# Side chain by side chain: a minibinder against a Bacillus regulatory protein

A glutamate sits amid a patch of oily side chains on one helix of the target, a regulatory protein from Bacillus. Both helices of the starting design, a 77-residue minibinder, reach it.

Target: MSFSHFEKQKAKLFSGVSTVTSNQNEATEKGKIPSMWSLYRERFPHKERQDMKRDTIALYSDYESEEYGAYTFSIGTFADQHEKAANVISLPASEYAVFVSRRGRIEEVVFETWQEIWTWAEKNLRTYTGDYEVYGEQAVNPENAQVAIYIAVDRKK

Starting design: NIPGETEEERRRRLIKEKIRILHFMQLMLPRFLSALYHFVLDNSPMDEEAAKERFKKVREKHMKELKEEIEELKEQL

A model of the two together, with the target as the first chain:
């Protein structure tokens, strides 16, 4: 079971590159998510990203209809309020259900963790105000990676 | 359990629920696999071409496995 704990976080800013897509669109050859990684690399060169020493974040936000509609997919970092960025997204203060994957092949462990989230017994707590995957030091080896996924929730719901 | 439901009605409903979940997983599969592309950022240990090829193979494998499970469940209806 990948569920780890609940965690309260203050409001924060996200800076990176963004696109609007849907799972229906991503299921076709017109999917946008893969090319967003190349776009992020182009706009935030390696040296700048290395100097920041921040985890890379994949953010899902602005959900139209939970998992069935459009959403904004973004790649970037959580940023200080005063940083100048081409694309700034404001995440409200929120509680998160934190899921930490097993170690393994990155595509398998991220896939399995999302399957657990979507079949999670407490999934009715989800607010869809912004969910994100953390790609940090533990994700550098594609054959032995571990990724944390943060799911926005409201336990008073 | 649904009140008044027979055992056969319950069996069929649970199978149909499993099928719906598997179809949802097929829809979401490309999103889950996008993690492979984070290695594009530094071209290490995979470059973009390697990530694309691995994405394609893994997607085909999982899609096939999900489809086979769906067909097996449909035979039980």
């Amino acid at each position: 079971m990948s569920f780890s704990h609940f965690e309260k976080q203050k409001a924060k800013l996200f800076s990176g590159v963004s696109t609007v897509t849907s799972n229906q669109n991503e299921a076709t050859e017109k999917g946008k998510i893969p090319s967003m990684w190349s776009l992020y690399r182009e706009r935030f060169p390696h040296k700048e990203r290395q100097d920041m020493k921040r985890d890379t974040i994949a953010l899902y936000s602005d959900y139209e209809s939970e998992e069935y509609g459009a959403y904004t997919f973004s790649i970037g970092t959580f940023a200080d309020q005063h940083e100048k960025a081409a694309n700034v997204i404001s995440l409200p203060a929120s509680e998160y259900a934190v899921f930490v994957s097993r170690r393994g092949r990155i595509e398998e462990v991220v896939f399995e963790t999302w399957q657990e989230i979507w079949t999670w017994a407490e999934k009715n707590l989800r607010t869809y105000t912004g969910d994100y995957e953390v790609y940090g030091e533990q994700a550098v080896n594609p054959e032995n990676a571990q990724v944390a996924i943060y799911i926005a929730v409201d336990r008073k719901k | 359990n649904i009140p008044g439901e027979t055992e056969e009605e319950r069996r069929r409903r649970l199978i149909k629920e499993k099928i719906r979940i598997l179809h949802f997983m097929q829809l979401m599969l490309p999103r889950f696999l996008s993690a492979l592309y984070h290695f594009v950022l530094d071209n290490s240990p995979m470059d973009e071409e390697a990530a694309k090829e691995r994405f394609k193979k893994v997607r085909e494998k999982h899609m096939k496995e999900l489809k086979e499970e769906i067909e097996e469940l449909k035979e039980q209806l």

That glutamate is target E107, and the patch includes I106, F111, W114 and W118. Binder helix 1 makes most of the interface, while helix 2 lies over target E107 and F111. Every structure and outcome here comes from computation, and none is a laboratory measurement.

## F to D at position 39

Binder F39, in helix 1, rests against target I106. With aspartate in its place, the design underperforms the start in silico. D39 touches target P142 instead, and the likely cost is trading a large nonpolar ring for a short, charged group that prefers water.

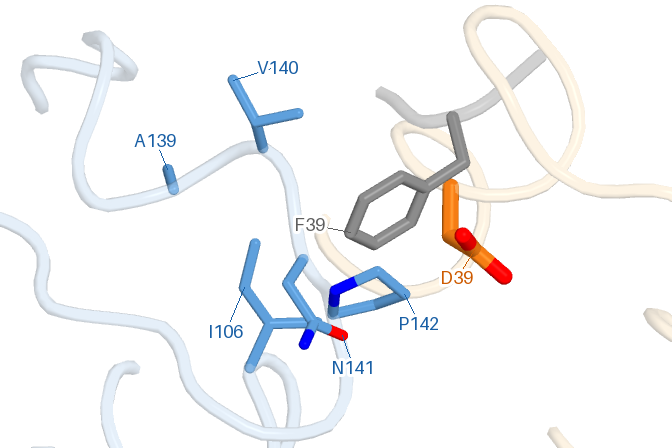
F to D at position 39, with the old side chain gray, the new one orange, and target residues including I106, V140 and P142 blue. Only one of the repeated predictions is pictured each time, with dashes for its possible hydrogen bonds; the text counts only contacts that most of the models share.

## I to V at position 21, V to K at position 58

Binder I21 only grazes target T119, while V58, in helix 2, sits against target E107. This pair of mutations comes out far behind the start in the prediction. The model finds no reliable placement for the binder, so there are no new contacts to explain the result.

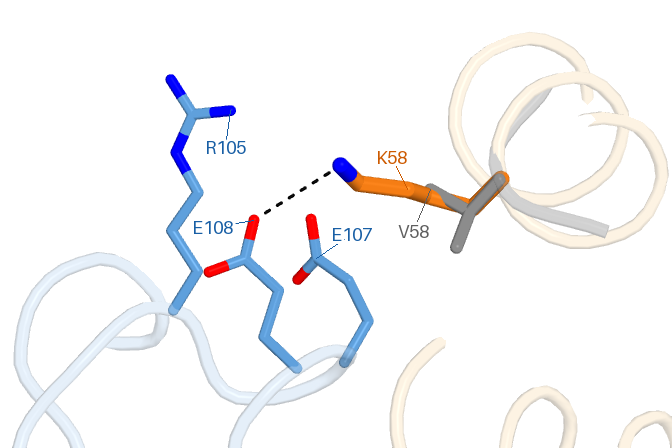
V to K at position 58, near target R105, E107 and E108.

## F to V at position 32

Binder F32, in helix 1, faces the target's aromatic cluster of F111, W114 and W118. Valine here is predicted to stabilize the complex, making this the best design so far.

V32 meets target V110, F111 and W114. Nearby, binder L33 reaches target E107 and binder A35 reaches target F73. A compact hydrophobic side chain probably lets the helix settle where the ring crowds it.

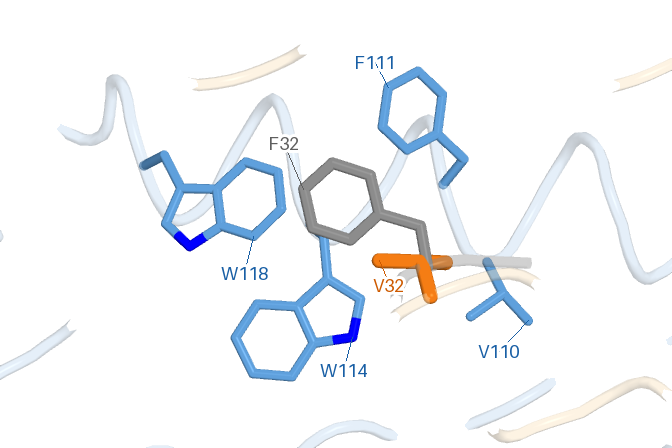
F to V at position 32, among target V110, F111, W114 and W118.

## S to V at position 34, H to M at position 62

Binder S34 touches target I33 and P34 and makes a backbone hydrogen bond to W37. Binder H62, in helix 2, leans on target F111. With both mutated, the design is much less likely to bind, by the model, than the best design so far.

V34 retains only target P34, and M62 lies against target E108 and F111. Binder R31 loses its salt bridge to target E67, and binder V32 leaves target V110 and W114. Either mutation could be unseating helix 1.

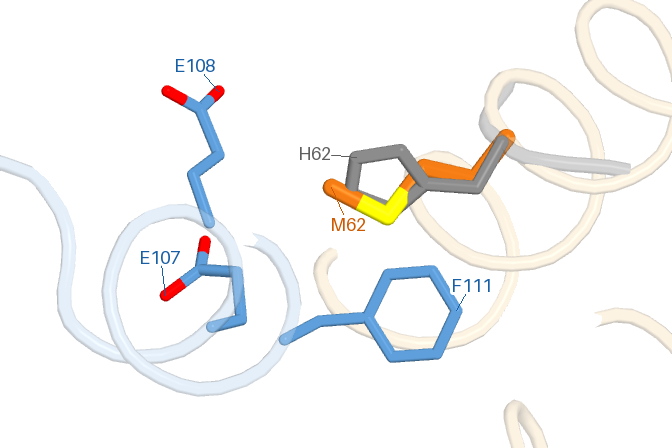
H to M at position 62, beside target E107, E108 and F111.

## F to M at position 24, H to M at position 62

Binder F24, in helix 1, nestles against target E67, Y68 and W118, and binder H62 touches target F111. The double methionine design underperforms in silico by a wide margin.

M24 keeps the same neighbors, while M62 again meets target E108 and F111. Both designs with M62 fare badly, suggesting that histidine's polar ring suits this acidic surface better, although neither isolates that mutation.

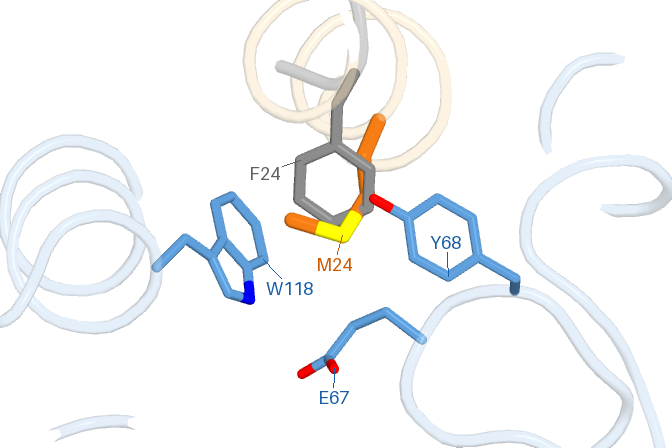
F to M at position 24, with target E67, Y68 and W118.

## F to Y at position 55

Binder F55, in helix 2, lies against target E107, and tyrosine adds a hydroxyl to its ring. The mutation is predicted to destabilize the complex. Y55 leaves E107 and merely brushes target P34. Perhaps the hydroxyl finds neither room nor a partner in the original spot.

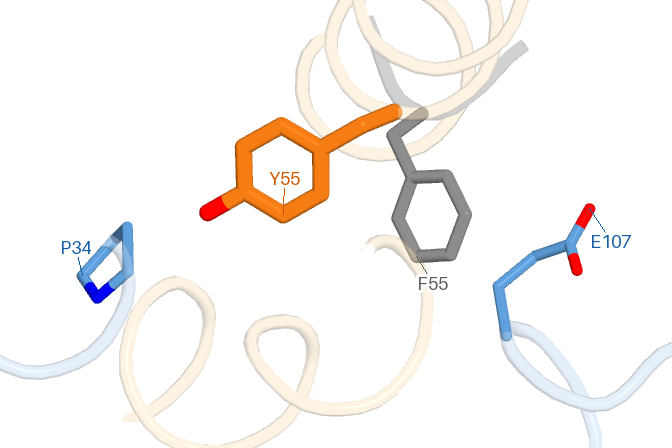
F to Y at position 55, with target P34 and E107.

## M to A at position 28, R to K at position 54

Binder M28, in helix 1, touches target N23 and W118. Binder R54, in helix 2, forms salt bridges with target E107 and E143 but lies near the like-charged target R105. Together, the mutations come out ahead in the prediction, and both join V32 in the best design so far.

A28 still touches W118, and K54 keeps the salt bridges without the close approach to R105. Binder L27 gains target Q24, and binder R31 hydrogen bonds to target N23. Less crowding or less repulsion could explain the gain.

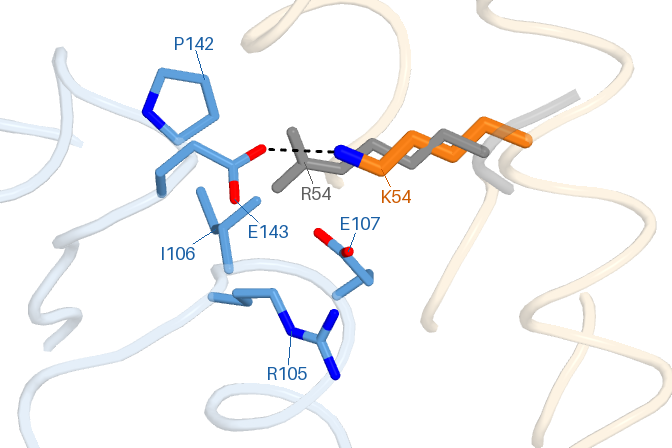
R to K at position 54, near target R105, E107 and E143.

## K to R at position 54

Binder K54 pairs with target E107 and E143, and this design restores arginine while keeping A28. The prediction is about level with the best design so far, so K54 stays.

R54 regains a hydrogen bond to the backbone of target P142, along with its closeness to target R105, and these may offset each other. Since either basic residue serves, A28 is the likelier source of the preceding gain.

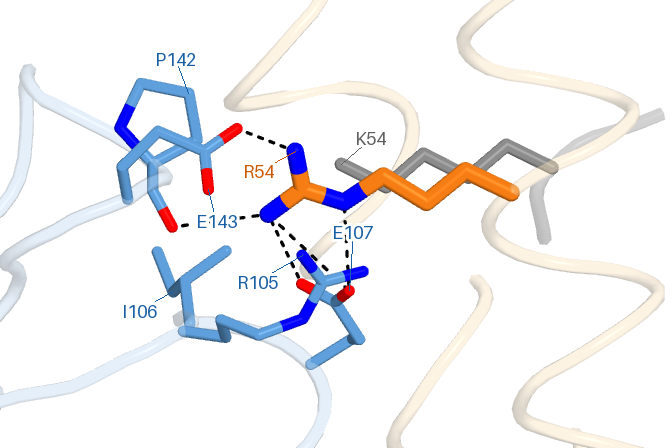
K to R at position 54, with target R105, E107, P142 and E143.

## L to R at position 36, D to T at position 42

In helix 1, binder L36 sits among target I106, E107, V110 and Y135. Binder D42 touches target R41 and H46 and forms a salt bridge with R49. The model finds the mutated design less likely to bind.

R36 lies against target P34 and W37 instead, hydrogen bonding to S38, and T42 has only a backbone hydrogen bond to target R49. The lost charge pair, the relocated side chain, or both may be responsible.

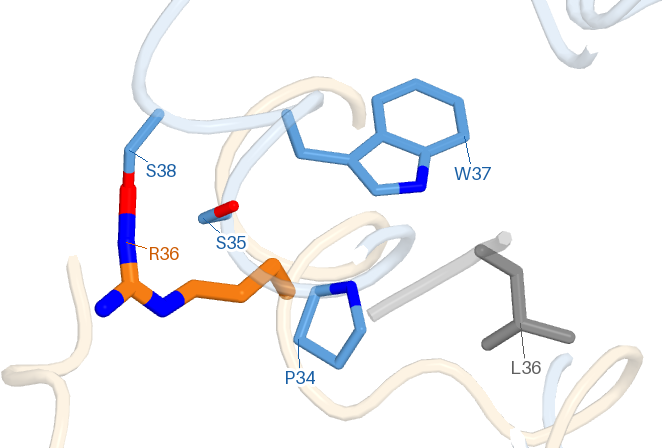
L to R at position 36, with the old binder laid onto the new pose near target P34, W37 and S38.

## K to W at position 54, V to A at position 58

Binder K54 bridges to target E107 and E143, and binder V58 also touches E107. Mutating both makes little difference in silico, and neither change is kept. W54 spreads over target R105, E107, P142 and E143 and hydrogen bonds to E107, which A58 still reaches. The broad ring may compensate for the missing salt bridges.

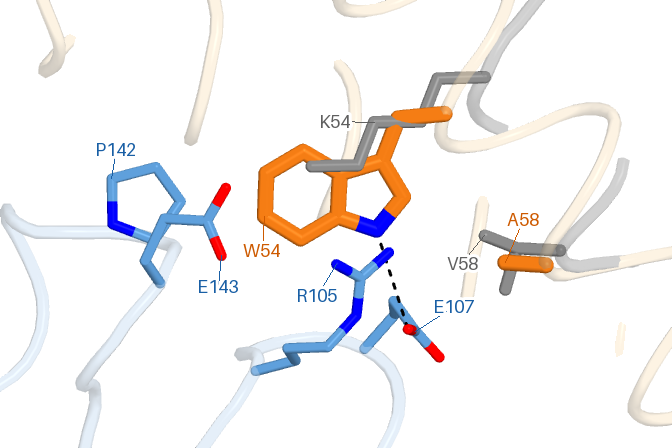
K to W at position 54 and V to A at position 58, with target R105, E107, P142 and E143.

## L to N at position 36

Binder L36, against target I106, E107, V110 and Y135, becomes a polar residue of similar size. The predicted stability of the complex hardly moves, and leucine stays. N36 holds on to I106 and Y135, which suggests that this position does not require a fully hydrophobic side chain.

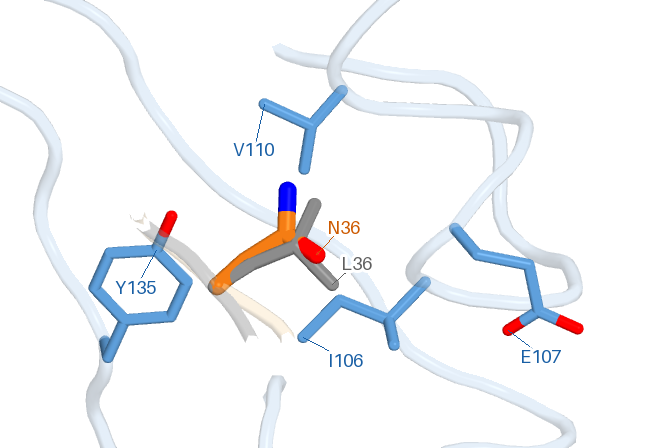
L to N at position 36, among target I106, E107, V110 and Y135.

## L to F at position 33

Binder L33, in helix 1, touches target E107. The phenylalanine design comes out behind in the prediction. F33 adds contact with target F111, but binder H62 loses its hydrogen bond to the E107 backbone, and binder S34 loses its own to target W37. The larger ring seems to gain packing at its neighbors' expense.

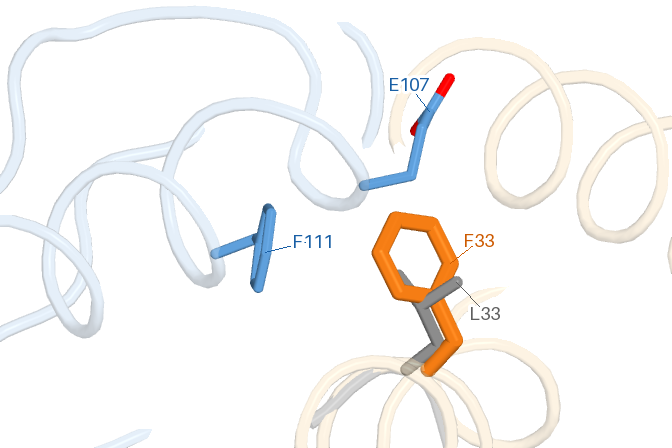
L to F at position 33, beside target E107 and F111.

## F to T at position 24, V to Q at position 40

Binder F24 contacts target E67, Y68 and W118, while V40, farther along helix 1, contacts target I106 and P142. These polar replacements are predicted to destabilize the complex.

T24 only skims target N23, E67 and Y68, and Q40 scarcely reaches P142. Looser packing at both ends of the interface is a plausible cause, though each mutation's share is unknown.

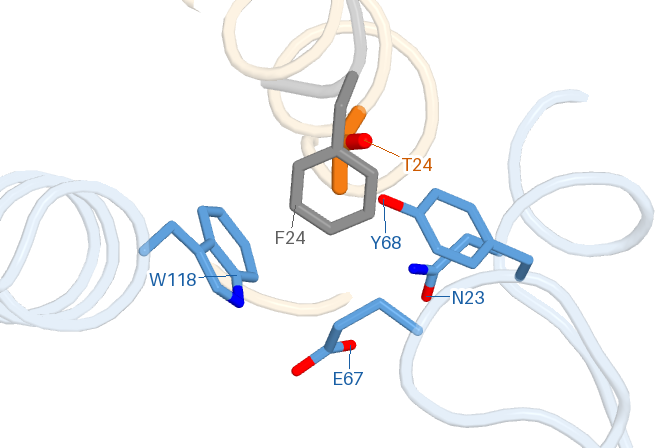
F to T at position 24, with target N23, E67, Y68 and W118.

## A to T at position 35

Binder A35, in helix 1, touches target F73 and makes a backbone hydrogen bond to target W37. Threonine outperforms alanine in silico and joins A28, V32 and K54 in the best design so far.

T35 rests against target Y135 instead. Its branched side chain may fill space that alanine leaves empty, but hydrogen bonds are lost nearby, so the contacts explain the gain only in part.

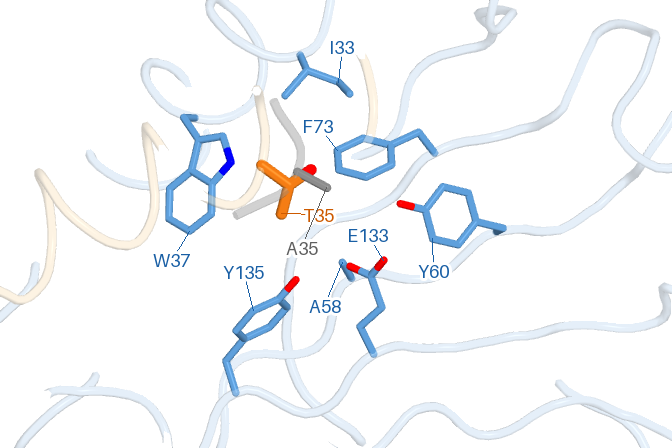
A to T at position 35, with target residues including W37, F73 and Y135.

## V to L at position 58, R to W at position 59

In helix 2, binder V58 meets target E107, and binder R59 has a glancing contact with target A27. By the model, this design is less likely to bind than the best design so far.

L58 stays on E107, and W59 finds no lasting partner. Binder K61 loses its salt bridge to target E108, and binder H62 its hydrogen bond to the E107 backbone, so the added bulk may displace helix 2.

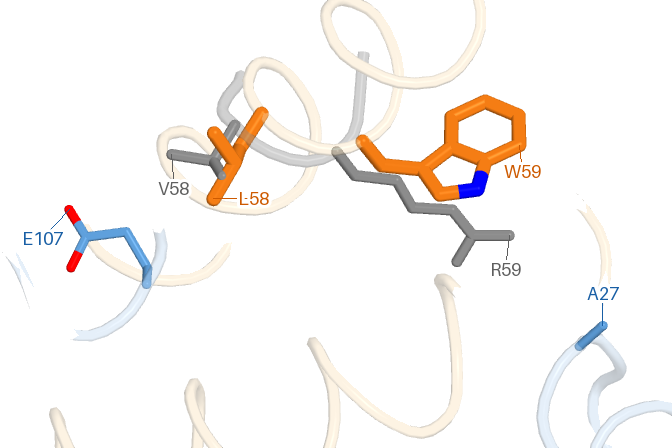
V to L at position 58 and R to W at position 59, with target A27 and E107.

## F to N at position 24, F to I at position 39

Binder F24 lies against target E67, Y68 and W118, and binder F39 is now surrounded by target W37, I106, Y135, A139 and V140. Replacing both rings gives a near tie in the prediction, so the phenylalanines stay.

N24 hydrogen bonds to target Y68, and I39 touches target W37, T56 and Y135. New salt bridges link binder R31 to target E133 and binder D42 to target R41. These polar gains may balance the lost aromatic surface, while isoleucine, unlike aspartate, keeps position 39 nonpolar.

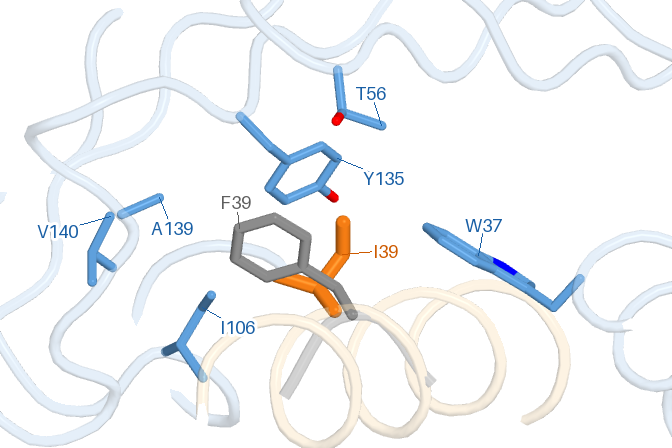
F to I at position 39, with target residues including W37, T56, I106 and Y135.

## H to D at position 38

Binder H38, in helix 1, lies against target P34 and W37. With aspartate there, the design underperforms in silico. D38 keeps W37 but loses P34, and a small carboxylate is probably a poorer partner than histidine for these largely nonpolar rings.

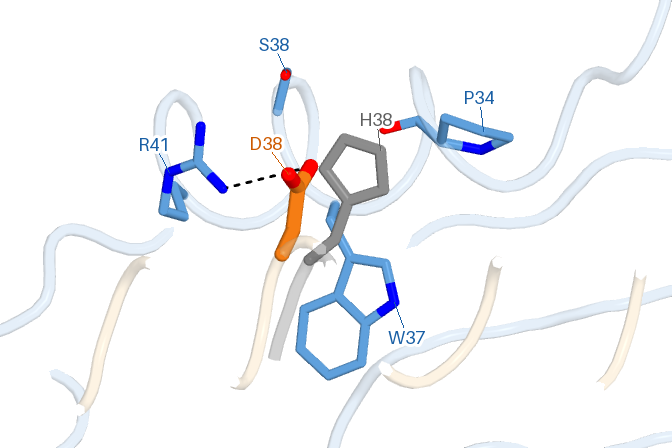
H to D at position 38, near target P34, W37, S38 and R41.

## L to I at position 36

Binder L36 now touches target I106, V110 and Y135, and isoleucine moves its branch closer to the backbone. The model rates the design about equally likely to bind, and leucine is retained. I36 gives up Y135 and picks up target E107, apparently an even trade.

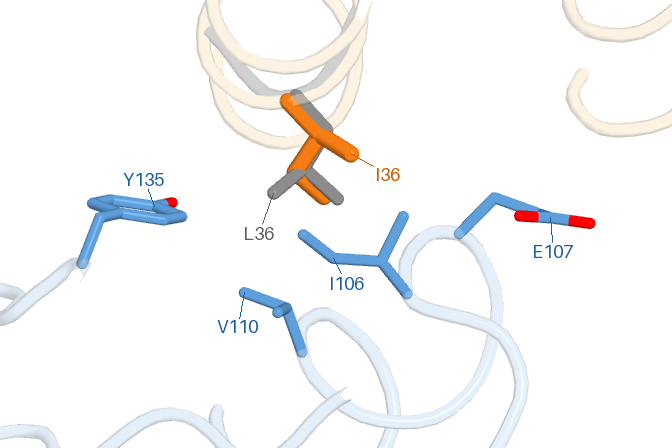
L to I at position 36, among target I106, E107, V110 and Y135.

## The overall best design

The best design carries M to A at position 28, F to V at position 32, A to T at position 35 and R to K at position 54. It comes out far ahead of the start in the prediction, and its interface is modelled with confidence.

Final design: NIPGETEEERRRRLIKEKIRILHFMQLALPRVLSTLYHFVLDNSPMDEEAAKEKFKKVREKHMKELKEEIEELKEQL

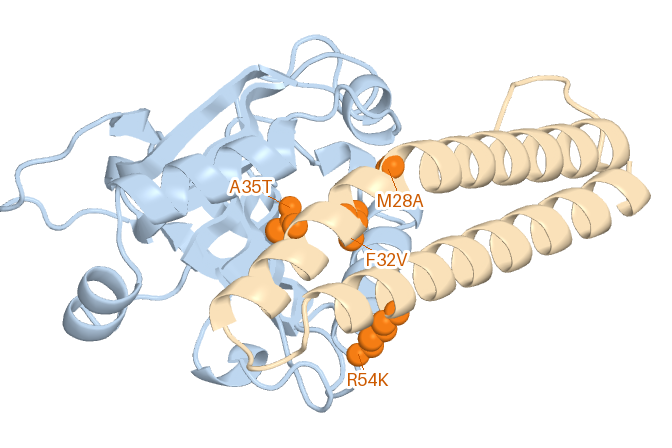
The whole final complex, with the target pale blue, the binder pale orange and the side chains that differ from the start as orange spheres.

## What this target wants from a binder

The predictions favor compact side chains where binder helix 1 crosses the target's aromatic surface: alanine at 28 against target W118, valine at 32 against target F111 and W114, and threonine at 35 against target Y135. Farther along, they favor histidine at 38 and a nonpolar residue at 39, both beside target W37. Binder R31 and D42 add salt bridges to target E67 and R49, though neither is tested alone.

On binder helix 2, the favored arrangement places F55 and a small residue at 58 against target E107, with binder K61 and H62 making polar contacts to target E108. Position 54 accepts lysine or arginine, or tryptophan when paired with A58. Back on helix 1, position 36 accepts leucine, isoleucine or asparagine, and position 24 takes phenylalanine, or asparagine when paired with I39.

The predictions disfavor aspartate at binder position 38 or 39, phenylalanine at 33 and tyrosine at 55. Methionine at 62, arginine at 36 and larger residues at 58 also warrant caution, although they appear only alongside other mutations.